# Fitting a minibinder to the surface of a ferritin-like protein

How does a small helical protein grip a surface that is part oily and part polar? This site, on a bacterial ferritin-like diiron domain-containing protein, sets aromatic and aliphatic side chains beside charged groups and a loop with exposed backbone. Covering the nonpolar atoms releases water, but a polar group covered along with them needs a new hydrogen-bonding partner.

Target sequence: MNTQKVNKILNEIMEYELAGVVRYTHYSLMITGPYRLPIVEFLKEQANESLQHAQQAGEILTGLDGHPSQKIAKIV

Starting binder, 71 residues: GPDSFDFDDPADRRDFEIFKEALRDPDLRRKLLRPKDPRGFVRRAAKRFGMSDEEEADFLAYLRRVLAELQ

The two are predicted to dock like this:
């Protein structure tokens, strides 16, 4: 697998992880009923981990002279 | 609170469905189920948020119900 293909895959991973930031943030804001405190904390932790994973993929990508994407994967 | 989740209450049902939809992500499920049951997660939450024994048991039952309906 050549560097251009690796960078494409890393960008796709990064775009997927950024979509996770949006999804888990959205879910965490919609929970309003019983048990919300532990569930919201859990979802917020997952959004933060998705951001960290996006950053890790982007750092590998730029270390390979790739250009980081400004796209976010489809949010359904 | 000390009252159990009520599946006939539309607000309680709405929150249940939102969290069930989030748990369709297998990575999220895996973290909730370390190693195979949400008991560890619930114990940590009870300690962190000061849940009574009754609240802890109710939350565990709630999470087990969410996970059962995903299958």
């Amino acid at each position: 697998m050549n560097t251009q293909k690796v960078n494409k895959i890393l960008n796709e991973i990064m775009e997927y992880e950024l979509a996770g930031v949006v999804r888990y943030t959205h879910y965490s804001l919609m929970i309003t009923g019983p048990y919300r405190l532990p569930i919201v904390e859990f979802l917020k932790e997952q959004a933060n981990e998705s951001l960290q994973h996006a950053q890790q993929a982007g750092e590998i990508l730029t270390g390979l002279d790739g250009h980081p994407s400004q796209k976010i994967a489809k949010i359904v | 609170g000390p009252d159990s989740f009520d599946f006939d209450d539309p607000a309680d049902r709405r929150d249940f469905e939102i969290f069930k939809e989030a748990l369709r992500d297998p990575d999220l499920r895996r973290k909730l189920l370390r190693p195979k049951d949400p008991r560890g997660f619930v114990r940590r939450a009870a300690k962190r948020f000061g849940m009574s024994d009754e609240e802890e048991a109710d939350f565990l039952a709630y999470l087990r119900r969410v996970l059962a309906e995903l299958q």

Every structure and outcome here is a computed prediction, untested by experiment. All mutations are in the binder, and each mutant is made from and compared with the incumbent, the best design so far.

## The target's aromatic side chains

Mutant 1. What happens on changing phenylalanine 5 to leucine in the opening loop, with lysine 31 to glutamine and leucine 32 to alanine in helix 2?

Result: The combination is computed to be strongly unfavorable, and no reliable bound structure emerges. In the incumbent, Phe5 lies against target Pro34 and Tyr35, while Lys31 and Leu32 cover target Phe42. Lys31 also hydrogen-bonds to target Gln46 and pairs with Glu49. The mutations remove nonpolar surface and a charge together, so their effects cannot be separated.

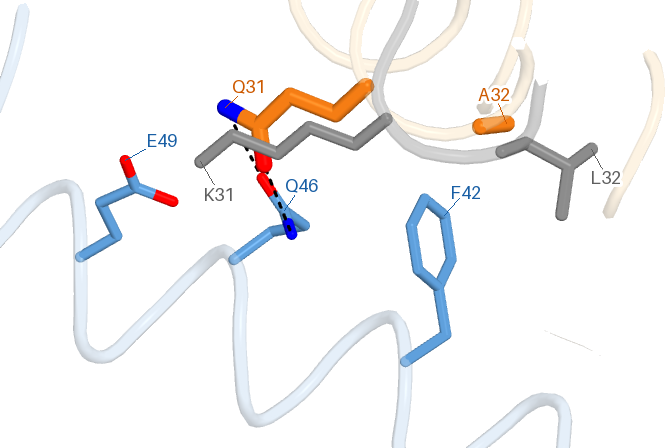
Lysine 31 to glutamine and leucine 32 to alanine near target Phe42, Gln46 and Glu49, with old side chains gray, new ones orange and target residues blue. Throughout, dashed lines are the polar contacts of just the one model drawn; some don't hold up in repeat predictions, and the text doesn't count them.

Mutant 2. How does phenylalanine 41 to tryptophan, in helix 3, fare?

Result: It is computed to be unfavorable. Phe41 rests on target Phe42, and the larger indole keeps that contact while reaching Pro38. The contacts do not explain the setback.

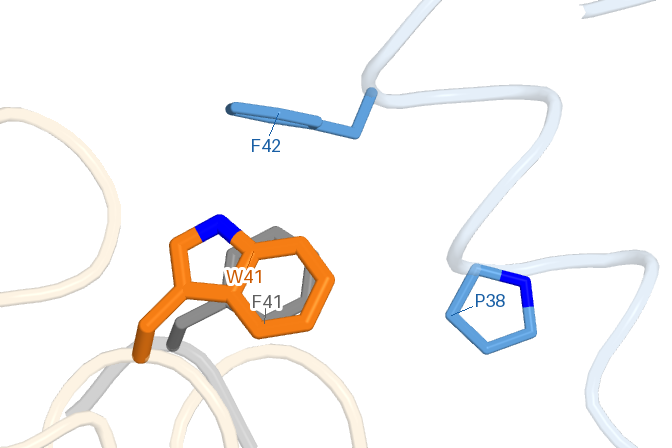
Phenylalanine 41 to tryptophan beside target Pro38 and Phe42.

Mutant 3. What follows from phenylalanine 5 to glutamate, aspartate 25 to arginine in the loop after helix 1, and aspartate 58 to glutamate in helix 4?

Result: Computation finds the set strongly unfavorable, leaving the binder's placement uncertain. Glu5 replaces a packing ring with a charge, and Arg25 reverses the charge of a residue that hydrogen-bonded to target Tyr24, near the positive Arg23. Either could be costly. Asp58 only grazed target Tyr35.

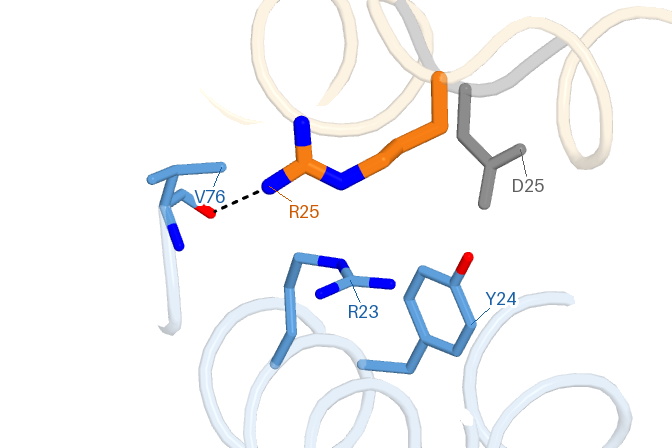
Aspartate 25 to arginine with target Arg23, Tyr24 and Val76.

Mutant 4. What is the effect of glutamate 21 to aspartate, in helix 1?

Result: This mutation is computed to be favorable, and the mutant becomes the incumbent. Glu21 hardly reaches target Tyr27, whereas Asp21 packs against it and forms a hydrogen bond. The shorter side chain probably positions its carboxylate better. Nearby, binder Asp25 settles against target Tyr24, binder Asp27 hydrogen-bonds to target Tyr16, and binder Leu28 reaches target Leu43.

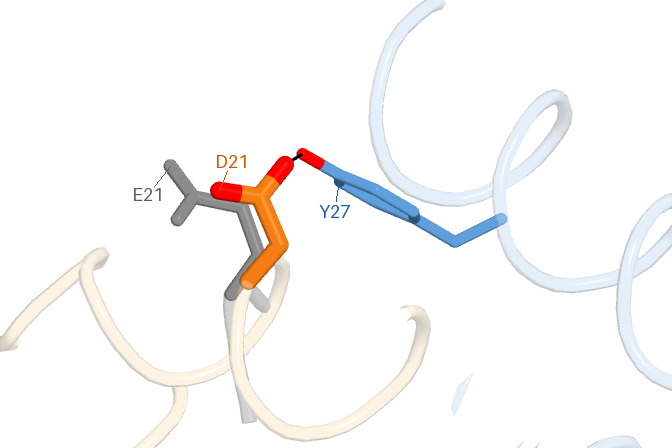
Glutamate 21 to aspartate beside target Tyr27.

Mutant 5. With Asp21 in place, how does phenylalanine 41 to tryptophan compare?

Result: The computed effect is unfavorable. As before, the indole adds target Pro38 to the Phe42 contact. Its bulk may fit the binder's own packing poorly, though the contacts cannot show this.

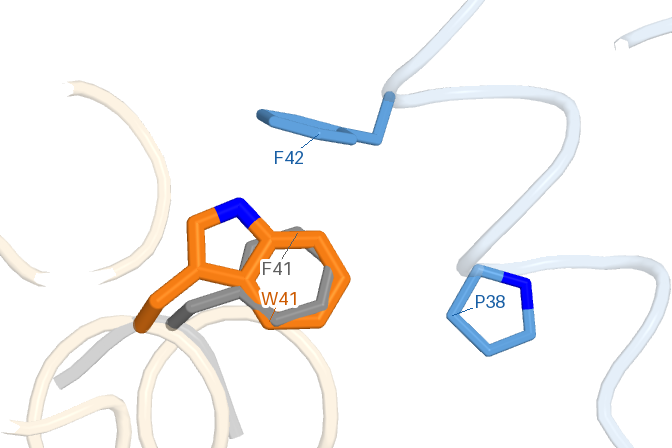
Phenylalanine 41 to tryptophan with target Pro38 and Phe42.

## The target's loop and the helical face beside it

Mutant 6. What does tyrosine 62 to phenylalanine do in helix 4?

Result: Removing the hydroxyl is computed to be strongly unfavorable. Tyr62 packs against target Tyr35, but Phe62 leaves it and merely brushes Ile39. Binder Phe5 and Ala45 gain contacts with target Tyr35 and Pro38 respectively, while binder Asp25 loses its packing against target Tyr24. These scattered changes suggest that the binder sits differently.

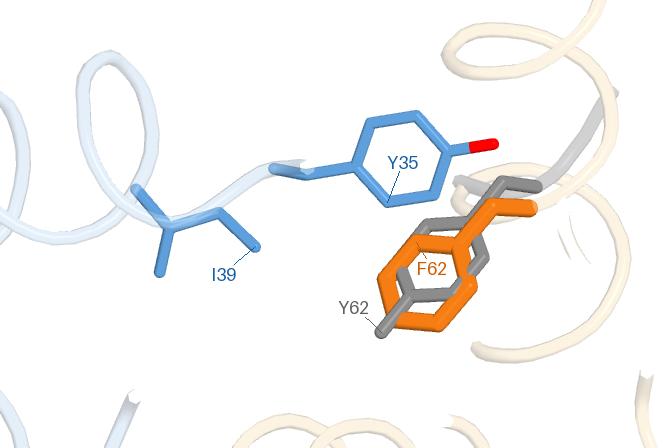
Tyrosine 62 to phenylalanine near target Tyr35 and Ile39.

Mutant 7. How does the binder respond to aspartate 12 to serine and aspartate 15 to histidine in helix 1, with aspartate 58 to tryptophan?

Result: These mutations are computed to be strongly unfavorable and yield no dependable complex. Asp12 and Asp58 made only glancing contacts, but Asp15 packed against target Ile31 and hydrogen-bonded to the backbone of Thr32 and Gly33. A small carboxylate suits backbone NH groups, making its loss a plausible but unproven cause.

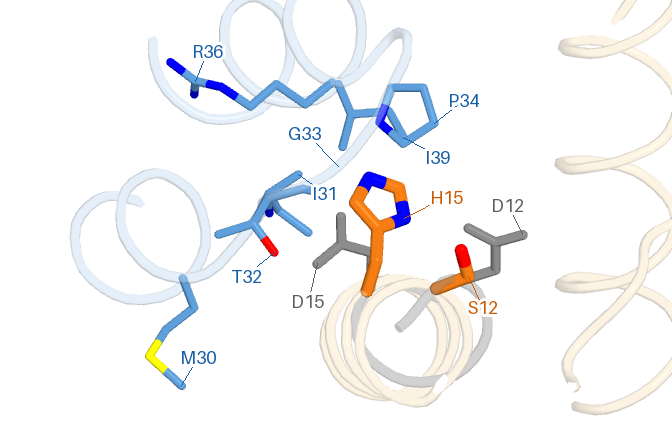
Aspartate 15 to histidine and aspartate 12 to serine near target Ile31, Thr32, Gly33 and Pro34.

Mutant 8. What about serine 4 to histidine in the opening loop, phenylalanine 41 to tryptophan and aspartate 58 to asparagine?

Result: Together they are computed to be unfavorable. Position 4 has no lasting target contact either way, and position 58 still only skims target Tyr35. Trp41 again spans target Pro38 and Phe42, and its showing alone suggests it could account for the decline.

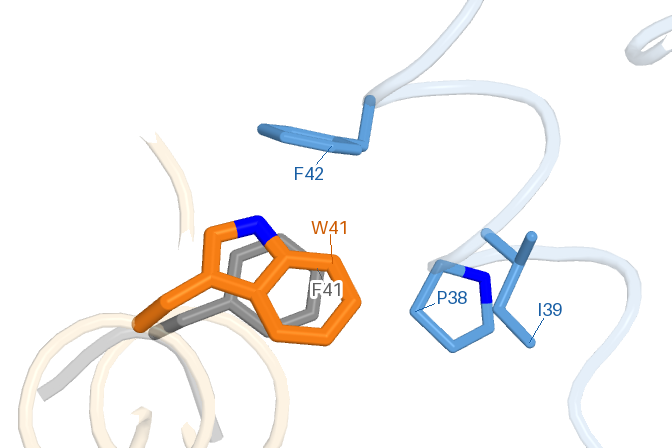
Phenylalanine 41 to tryptophan among target Pro38, Ile39 and Phe42.

Mutant 9. What comes of leucine 28 to valine, in helix 2?

Result: The shorter side chain is computed to be strongly unfavorable. Leu28 nestles among target Tyr24, Phe42, Leu43 and Gln46, and valine no longer reaches Leu43. Binder Lys31 gains packing against target Glu49, but binder Asp25 loses its salt bridge to target Arg23 and its packing against Tyr24. Binder Asp27 also releases target Tyr16. Valine, branched near the backbone and less suited to helices, probably unsettles this whole corner.

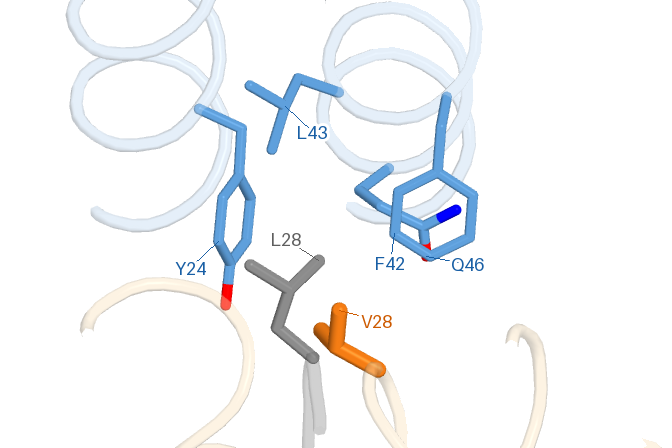
Leucine 28 to valine among target Tyr24, Phe42, Leu43 and Gln46.

Mutant 10. What happens with aspartate 12 to isoleucine, alanine 45 to serine in helix 3, and tyrosine 62 to phenylalanine?

Result: The trio is computed to be favorable, and all of it passes into the new incumbent. Where Asp12 grazed target Pro34, Ile12 lays a nonpolar side chain across Pro34 and Tyr35. Ser45 sits closer to target Pro38 than alanine did, and binder Phe41 now reaches that proline too. Phe62 stays on target Tyr35, as it did not when introduced alone, so its value appears to depend on the accompanying mutations.

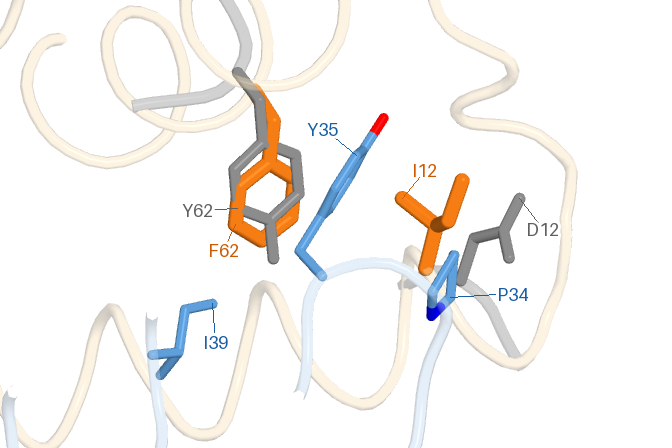
Tyrosine 62 to phenylalanine and aspartate 12 to isoleucine near target Pro34, Tyr35 and Ile39.

## Along the binder's helices

Mutant 11. How does aspartate 27 to valine, in helix 2, perform?

Result: It is computed to be about neutral, and the incumbent stays. Valine gives up the hydrogen bond to target Tyr16 without forming a lasting contact, and binder Leu28 slips off target Leu43. Neither interaction seems essential, so the Val28 penalty probably involves more than losing them.

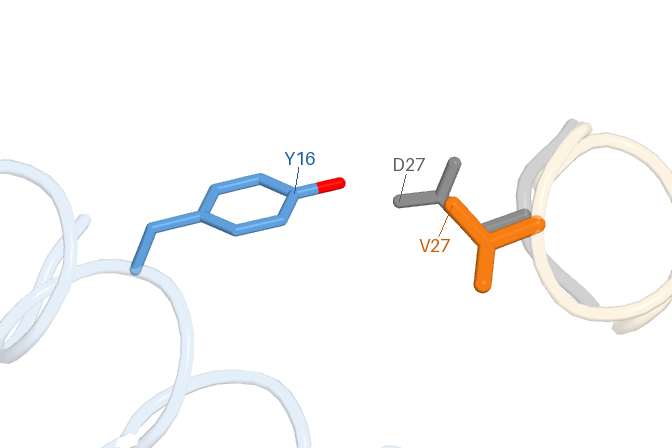
Aspartate 27 to valine beside target Tyr16.

Mutant 12. With Ile12 and Ser45 present, what does phenylalanine 62 to tyrosine do?

Result: Restoring the hydroxyl is computed to be strongly unfavorable. Either ring packs against target Tyr35, but with Tyr62, binder Ile12 loses that residue and Phe5 gains it. The preference at position 62 has reversed, perhaps because the hydroxyl suits a site containing Asp12 but crowds one containing Ile12. A role for Ser45 cannot be excluded.

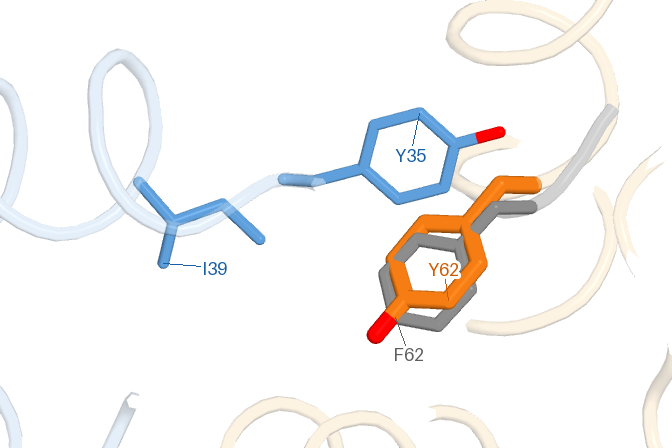
Phenylalanine 62 to tyrosine near target Tyr35 and Ile39.

Mutant 13. What is the outcome of isoleucine 18 to proline, in helix 1?

Result: A strongly unfavorable effect is computed. Ile18 covers target Met30 and Ile31, while proline keeps only Met30. Binder Ile12 leaves target Pro34 and Tyr35, and binder Arg14 loses its hydrogen bond to the target's Met30 backbone. New packing by binder Phe5, Asp15 and Phe19 does not compensate. Proline lacks a backbone NH and probably distorts the helix.

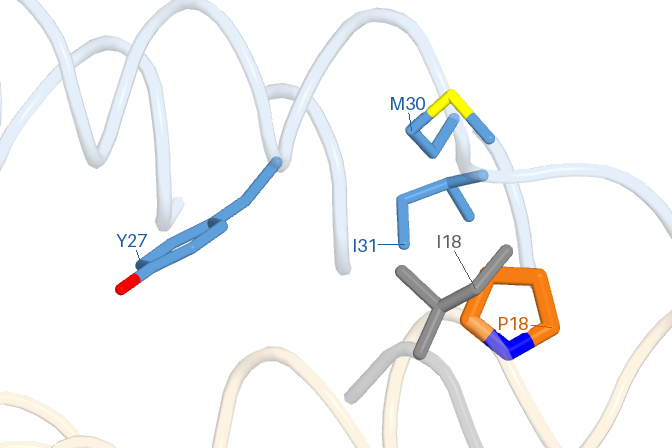
Isoleucine 18 to proline near target Tyr27, Met30 and Ile31.

Mutant 14. How do phenylalanine 19 to leucine in helix 1, aspartate 21 to glutamate and aspartate 27 to glutamate fare together?

Result: This mutant is computed to be unfavorable. Phe19 spans target Ile39, Phe42 and Leu43, but leucine reaches only Ile39. Glu21 drops the hydrogen bond to target Tyr27, and Glu27 the one to target Tyr16. Binder Ile12 and Leu28 also lose some packing. Since position 27 tolerated valine, positions 19 and 21 are the likelier causes.

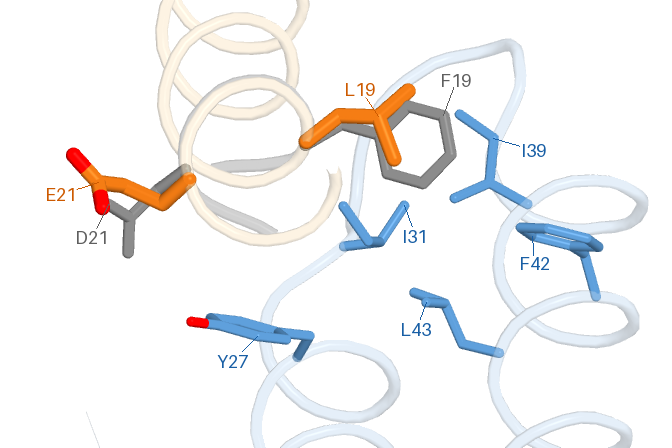
Phenylalanine 19 to leucine and aspartate 21 to glutamate near target Tyr27, Ile39, Phe42 and Leu43.

Mutant 15. What follows from arginine 29 to leucine in helix 2, phenylalanine 41 to tryptophan, and glutamate 55 to glutamine in helix 4?

Result: Computation rates the combination strongly unfavorable. Position 29 stays clear of the target, and Gln55 gains only a slight touch on target Tyr35. Trp41 adds target Ile39 to its contacts, while binder Phe19 loses target Leu43. The indole may crowd the aromatic cluster, although the other mutations could contribute.

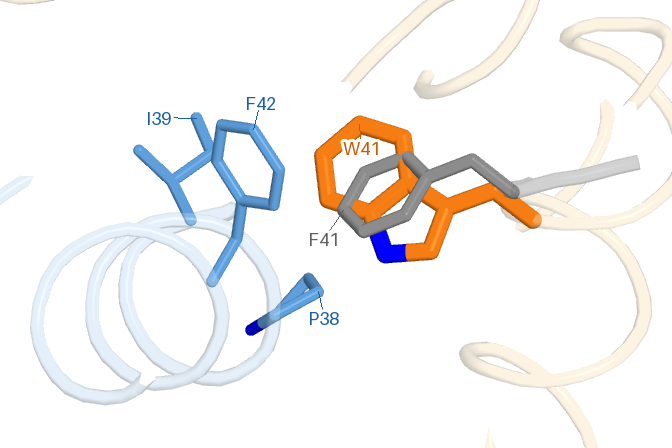
Phenylalanine 41 to tryptophan against target Pro38, Ile39 and Phe42.

Mutant 16. What about aspartate 15 to isoleucine, leucine 28 to valine, and methionine 51 to tryptophan in the loop after helix 3?

Result: The set is computed to be strongly unfavorable, with no trustworthy binding arrangement. Isoleucine's side chain cannot replace the hydrogen bonds from Asp15 to the target loop, Val28 was already costly alone, and tryptophan adds bulk where Met51 met target Pro38. The share of each is unknown.

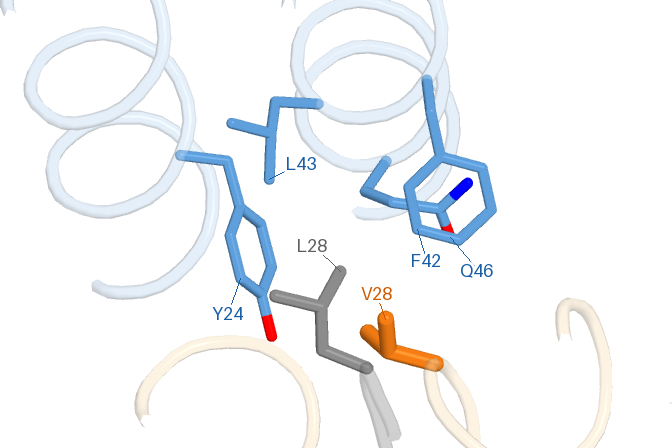
Leucine 28 to valine with target Tyr24, Phe42, Leu43 and Gln46.

Mutant 17. How does the binder take alanine 22 to asparagine in helix 1, methionine 51 to glutamine, and phenylalanine 59 to tyrosine in helix 4?

Result: These more polar residues are computed to be strongly unfavorable as a group. Asn22 still touches target Tyr27, but binder Asp21 loses that tyrosine to Asp25, which abandons its hydrogen bond to target Tyr24. Gln51 leaves target Pro38. Tyr59 keeps Pro38 but loses target Tyr35 and Ile39, while binder Phe5 gains Tyr35. Polar groups probably suit these packing positions poorly, though none is tested alone.

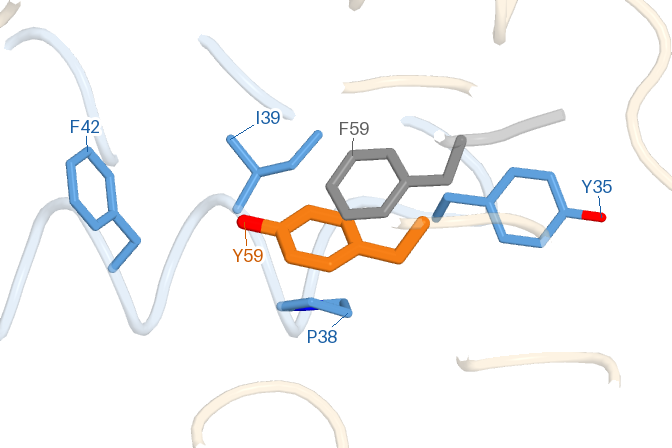
Phenylalanine 59 to tyrosine near target Tyr35, Pro38, Ile39 and Phe42.

## The whole interface

The best design is mutant 10, which carries Ile12, Asp21, Ser45 and Phe62. It is computed to be far more favorable than the starting binder, with a confidently predicted interface.

Final sequence: GPDSFDFDDPAIRRDFEIFKDALRDPDLRRKLLRPKDPRGFVRRSAKRFGMSDEEEADFLAFLRRVLAELQ

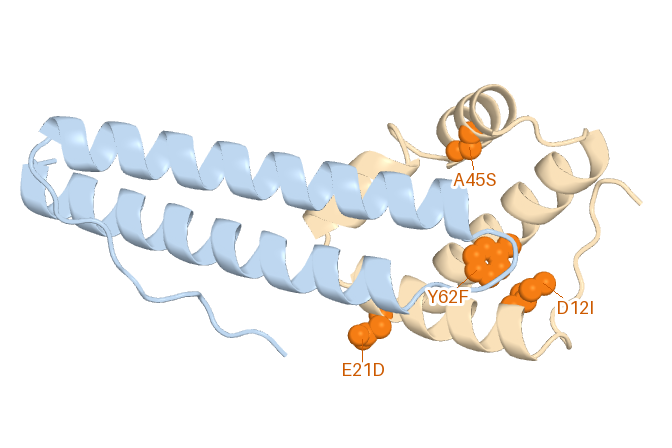
The final complex, with the target pale blue, the binder pale orange and side chains that differ from the start as orange spheres.

The predictions favor a close-fitting nonpolar center. Binder Phe19, Leu28, Leu32 and Phe41 surround target Phe42, while binder Phe49, Met51 and Phe59 cover target Pro38. The clearest preferences are leucine over valine at 28, phenylalanine over tryptophan at 41, and isoleucine over proline at 18. At target Tyr35, they favor Phe62 when Ile12 and Ser45 accompany it, and Tyr62 when both are absent.

Around that center, the predictions favor short acidic side chains, most directly Asp21 for target Tyr27. Binder Asp15 at the target loop and Asp25 at target Arg23 and Tyr24 also look worth keeping, as does the salt bridge from binder Lys31 to target Glu49, though those positions change only in combinations. Binder position 27 appears tolerant. The changes to avoid are proline within helix 1, extra bulk at 41, a shorter side chain at 28 and, more tentatively, polar replacements at 22, 51 and 59.